# Side-chain requirements for an antibody Fv directed at Snaclec 3

A surface made largely of loops poses a mixed chemical problem: a binder must cover scattered nonpolar side chains while accommodating the charges and exposed backbone groups between them, which would otherwise be satisfied by water. Such a site was examined on Snaclec 3, a C-type lectin-like venom protein of Sistrurus catenatus edwardsii, through a series of antibody Fv variants. All structures and binding outcomes described here came from computational prediction, and none was measured.

Target sequence: DCPSGWSSYEGHCYKPFNEPKNWDDAERFCLEQAKGGHLVSIESSEEADFVAQLVANNVRRGISYIWIGLRVQGEEKQCSTKWSDGSSVNYENWIEALSKTCLGLEQDTNHKWVNIYCGEINPFVCKA

Starting design: VH: QVQLVQSGAEVKKPGASVKVSCKASGYNFTDYLLHWVRQAPGQGLEWMGYINPSDGKTKYHQNFKDRVTMTRDTSISTAYMELSRLRSDDTAVYYCARQLEYSPNYFAFAYWGQGTTVTVSS VL: DIVMSQSPSSLSASVGDRVTITCKSSQSDPDDIDGFIFGAWYQQKPGKSPKLLIYWNDKRASGVPDRFSGSGSGTDFTLTISSLQPEDFATYYCQQAFLSATFGQGTKLEIK

HC and LC denote the binder's heavy and light chains, numbered sequentially rather than by an antibody convention. In the starting model, CDR-H3 lay against target Pro20, Ile63, Ser64, Glu120 and Ile121, while the LC loops reached residues including target Glu19, Asn58 and Arg60. Each step was compared with the baseline, the best design up to that point.

(1) HC Glu101Tyr was expected to leave affinity about the same, and the baseline was kept. Both side chains at this CDR-H3 position rested on target Ile121. Elsewhere, HC Tyr102 gained contact with target Tyr117, but losses included the packing of HC Tyr106 on target Ile63 and the backbone hydrogen bond from LC Phe36 to target Arg60. The aromatic ring offered no evident net advantage.

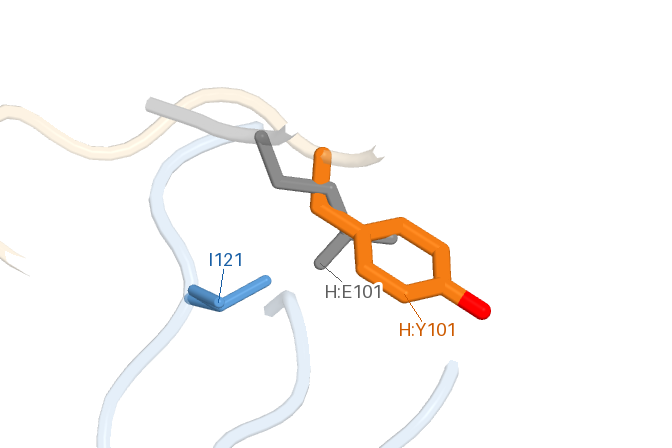
HC Glu101Tyr beside target Ile121, with the old side chain in gray, the new one in orange and the target in blue. In every panel, a dashed line is a polar contact in that particular model; the text goes by what most predictions agree on, which may be fewer bonds.

(2) HC Asn105Pro was computed to be strongly unfavorable and was discarded. The asparagine, in CDR-H3, had packed against target Ile63 and hydrogen-bonded to the backbone of target Ser64, whereas the variant could not be placed reliably. Proline lacks a polar side chain and restricts the backbone, and either property may have been responsible.

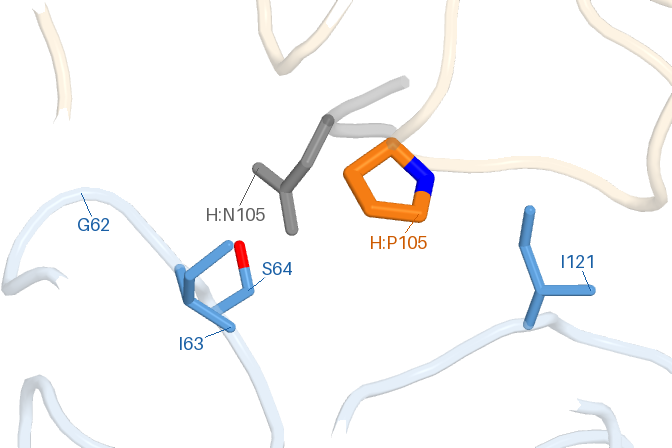
HC Asn105Pro, with the variant superimposed on the earlier pose, near target Gly62, Ile63, Ser64 and Ile121.

(3) Together, HC Pro104Ser and LC Ile33Glu were expected to reduce affinity, so neither was retained. The proline had contacted target Glu120, and the CDR-L1 isoleucine had lain against target Asn57 and Asn58. No dependable binding geometry emerged for the variant. A looser CDR-H3 or the added charge could have contributed, but the two effects were not separated.

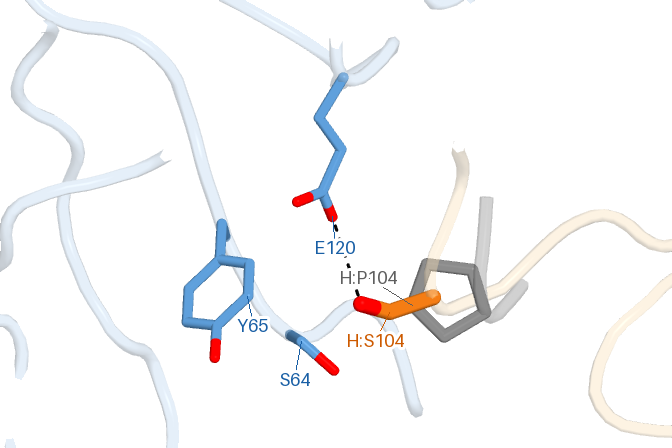
HC Pro104Ser with target Ser64, Tyr65 and Glu120.

(4) The mutation LC Ile33Val was computed to be neutral and was not adopted. Valine preserved the packing on target Asn57 and Asn58, suggesting that isoleucine's extra carbon was dispensable. New polar contacts elsewhere, including a salt bridge between LC Asp31 and target Arg61, brought no overall gain.

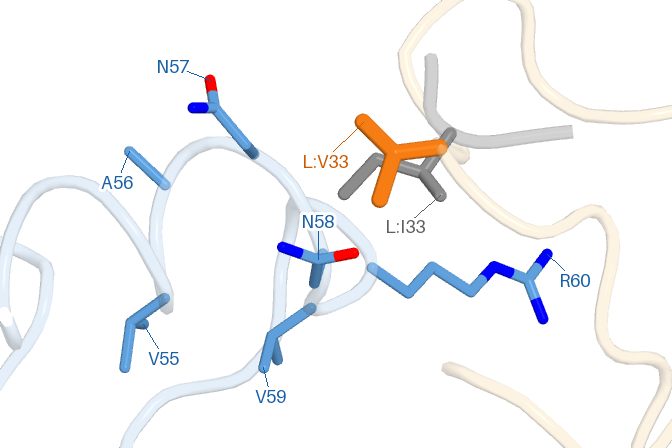
LC Ile33Val alongside the target segment from Val55 to Arg60.

(5) HC Asn105Asp was expected to enhance affinity and entered the baseline. Aspartate lost the packing on target Ile63 but kept the hydrogen bond to the backbone of target Ser64 and added one to its side chain. A carboxylate can accept hydrogen bonds from both a backbone amide and a hydroxyl, which plausibly suited this serine better than asparagine or proline did.

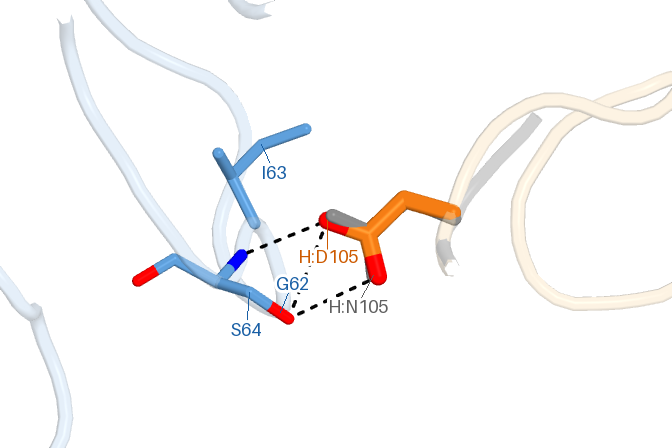
HC Asn105Asp with target Gly62, Ile63 and Ser64.

(6) For LC Phe38Ile combined with LC Phe98Leu, little change in affinity was predicted, and the baseline stood. In CDR-L1, packing on target Asn18 gave way to a glancing contact with target Pro20. In CDR-L3, phenylalanine had covered target Arg60, Gly62 and Ile63, of which leucine retained only Ile63. Neither ring appeared essential, although new contacts between LC Asp34 and target Arg61 may have compensated.

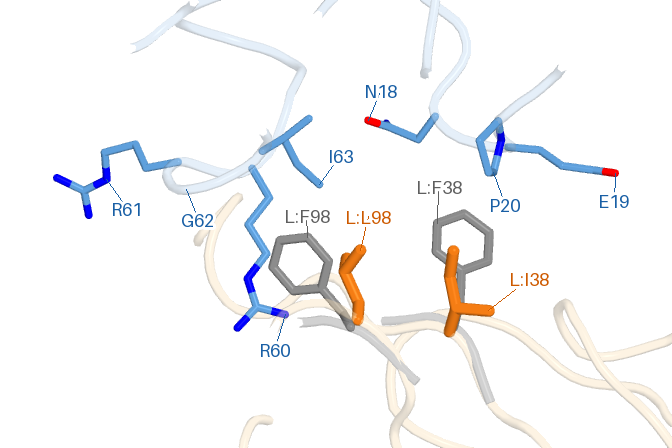
LC Phe38Ile and LC Phe98Leu with target Asn18 to Pro20 and Arg60 to Ile63.

(7) LC Phe98Asp was computed to be highly favorable and was carried forward. A salt bridge to target Arg60 replaced the ring's packing on target Arg60, Gly62 and Ile63. Meanwhile, LC Leu99 settled against target Arg60 and Ile63, and HC Asp105 also reached that isoleucine. The benefit probably arose from pairing the arginine's charge, which neither phenylalanine nor leucine could do, while neighbors supplied the packing.

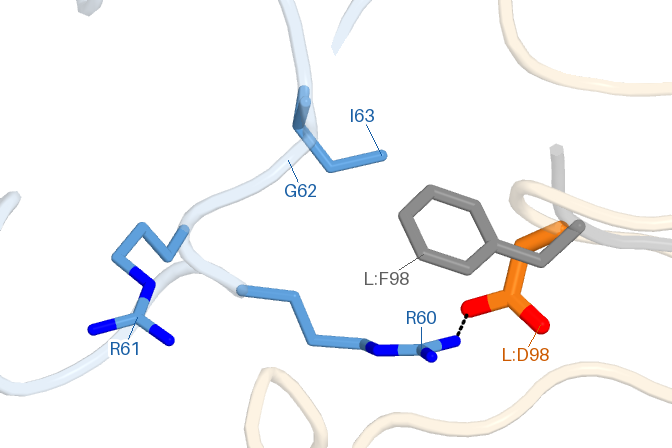
LC Phe98Asp beside target Arg60, Arg61, Gly62 and Ile63.

(8) HC Ser54Glu left the expected affinity essentially unchanged and was set aside. This CDR-H2 serine had made no persistent contact, and glutamate brought a negative charge near target Glu96. Any repulsion was apparently small, perhaps because water screened it at the edge of the interface.

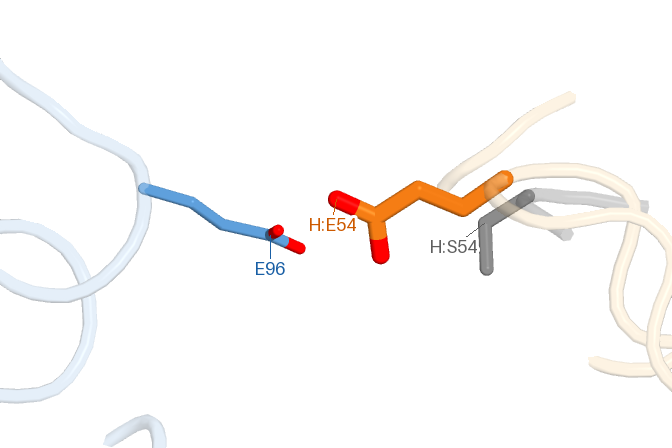
HC Ser54Glu and target Glu96.

(9) The charge reversal LC Asp32Arg was computed to have little effect, leaving the baseline in place. This CDR-L1 aspartate had formed a salt bridge with target Arg60 in the starting model but no longer had a steady partner. Arginine approached the like charge of target Arg61 without evident penalty, suggesting that the position contributed little in this background.

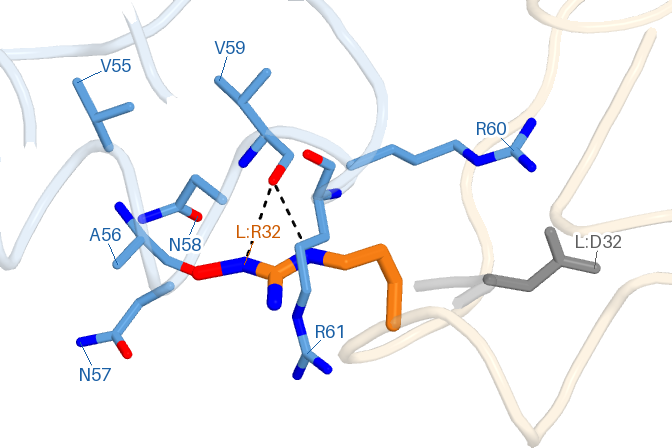
LC Asp32Arg near the target segment from Val55 to Arg61.

(10) HC Ser103Asn, introduced with LC Asp31Gly, was expected to reduce affinity sharply, and the pair was rejected. The CDR-H3 serine had packed on target Ile121. Asparagine instead lay against target Glu120 and hydrogen-bonded to target Asn122 and the Ile121 backbone, while glycine removed a marginal CDR-L1 contact with target Arg61. HC Tyr102 lost its backbone-to-backbone hydrogen bond with target Ile121, and HC Pro104 and Tyr106 lost contact with target Glu120 and Pro123, respectively. The larger residue may have displaced CDR-H3, though a contribution from the glycine could not be excluded.

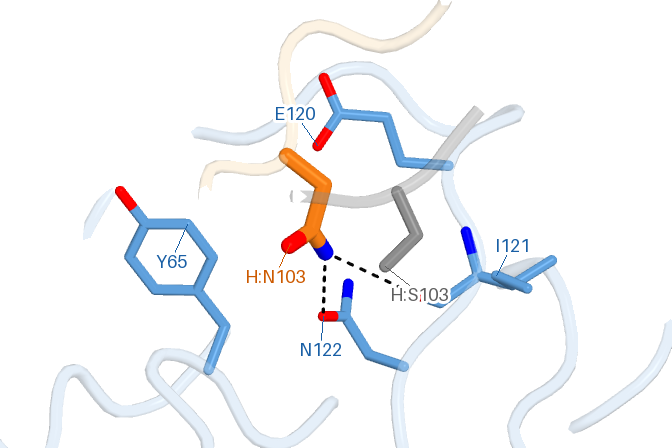
HC Ser103Asn with target Tyr65, Glu120, Ile121 and Asn122.

(11) With LC Ile33Asp, the computed outcome was neutral, and isoleucine was kept. In the baseline it packed on target Val59 and Arg60, whereas aspartate only grazed Arg60. That packing thus seemed dispensable, and placing an acid near the arginine was not sufficient to create a salt bridge.

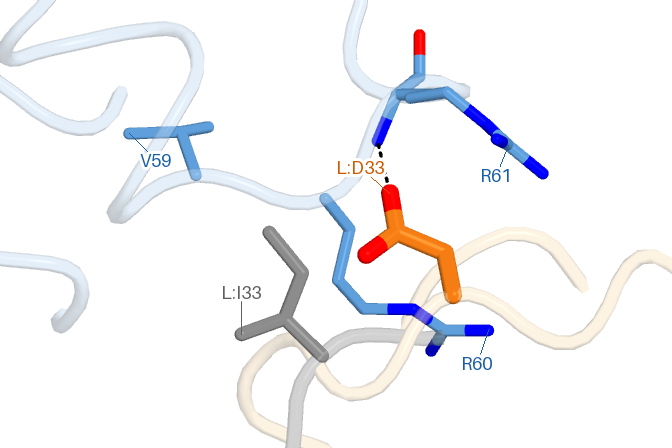
LC Ile33Asp, with the previous binder overlaid on the new pose, beside target Val59, Arg60 and Arg61.

(12) LC Phe36Tyr and LC Gly39Val, both in CDR-L1, were jointly computed to be favorable and joined the baseline. Phenylalanine had packed on target Asn18, Asn58 and Arg60, but tyrosine only brushed Arg60, and neither residue at LC position 39 engaged the target steadily. LC Ile33 lost its packing on target Arg60, while LC Asp34 gained hydrogen bonds with target Arg60 and Arg61 and packed against the latter. The mutated residues' own contacts did not explain the gain. A reshaped loop might, but neither mutation could be credited alone.

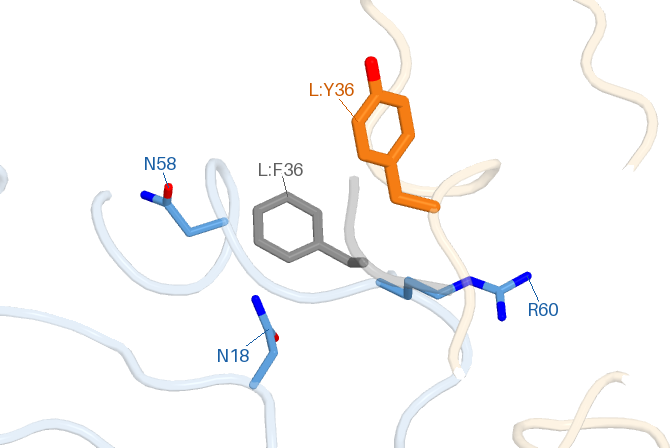
LC Phe36Tyr with target Asn18, Asn58 and Arg60.

(13) Combining HC Ser103Tyr with LC Asp98Ser was expected to reduce affinity greatly, so the baseline was retained. Tyrosine contacted target Glu120 as well as Ile121, but HC Glu101 lost its packing on that isoleucine, HC Tyr102 its backbone hydrogen bond to it, and HC Tyr106 its contact with target Pro123. In CDR-L3, the salt bridge to target Arg60 dwindled to a slight touch. Either mutation could have been costly, and new packing of LC Tyr36 on target Asn18, Glu19 and Pro20 did not make up the difference.

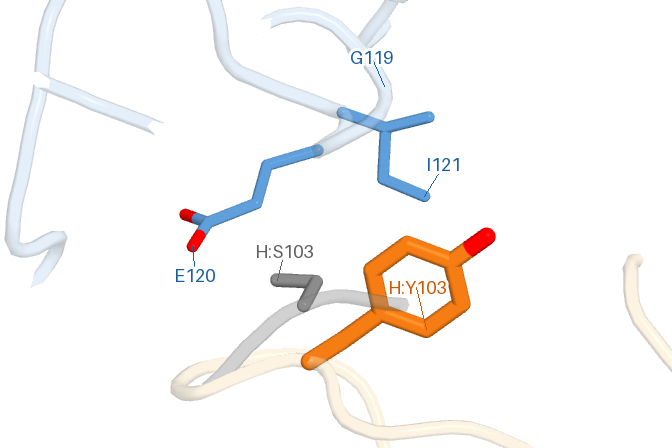
HC Ser103Tyr beside target Gly119, Glu120 and Ile121.

(14) HC Ser103Lys was computed to be strongly unfavorable and was not kept. Serine had fitted against target Ile121, but the lysine variant had no well-defined placement, despite the nearby opposite charge of target Glu120. Contacts therefore offered no direct explanation, although limited space would be consistent with all three larger residues tried here.

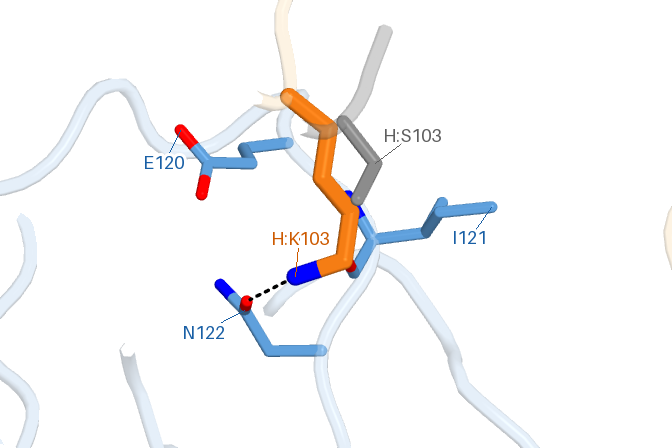
HC Ser103Lys with target Glu120, Ile121 and Asn122.

The best design overall was that of step 12, carrying HC Asn105Asp and LC Phe36Tyr, Gly39Val and Phe98Asp. Together these mutations were expected to enhance affinity greatly over the start, and the interface was predicted with confidence.

Final design: VH: QVQLVQSGAEVKKPGASVKVSCKASGYNFTDYLLHWVRQAPGQGLEWMGYINPSDGKTKYHQNFKDRVTMTRDTSISTAYMELSRLRSDDTAVYYCARQLEYSPDYFAFAYWGQGTTVTVSS VL: DIVMSQSPSSLSASVGDRVTITCKSSQSDPDDIDGYIFVAWYQQKPGKSPKLLIYWNDKRASGVPDRFSGSGSGTDFTLTISSLQPEDFATYYCQQADLSATFGQGTKLEIK

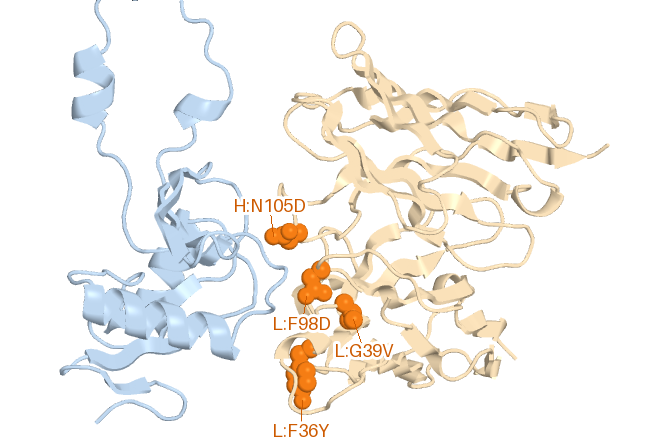
The final complex, with the target in pale blue, the binder in pale orange and side chains that differ from the start as orange spheres.

The predictions favored short acidic side chains with specific partners: aspartate at LC 98 for target Arg60, and at HC 105 for target Ser64. In the final model, LC Asp34 and Lys59 also formed salt bridges with target Arg61 and Glu19, respectively. HC Tyr106 and LC Phe38, Trp56 and Leu99 provided nonpolar cover around target Pro20, Ile63 and Ile121, although none of these supporting residues was varied alone. The preferred CDR-H3 kept a small serine at HC 103, proline at HC 104 and the backbone hydrogen bond from HC Tyr102 to target Ile121, and the preferred CDR-L1 combined LC Tyr36 with Val39. HC 54 and 101 and LC 32 and 33 tolerated the single mutations tried. The predictions argued against proline at HC 105, against lysine and probably other large residues at HC 103, and against giving up the carboxylate at LC 98.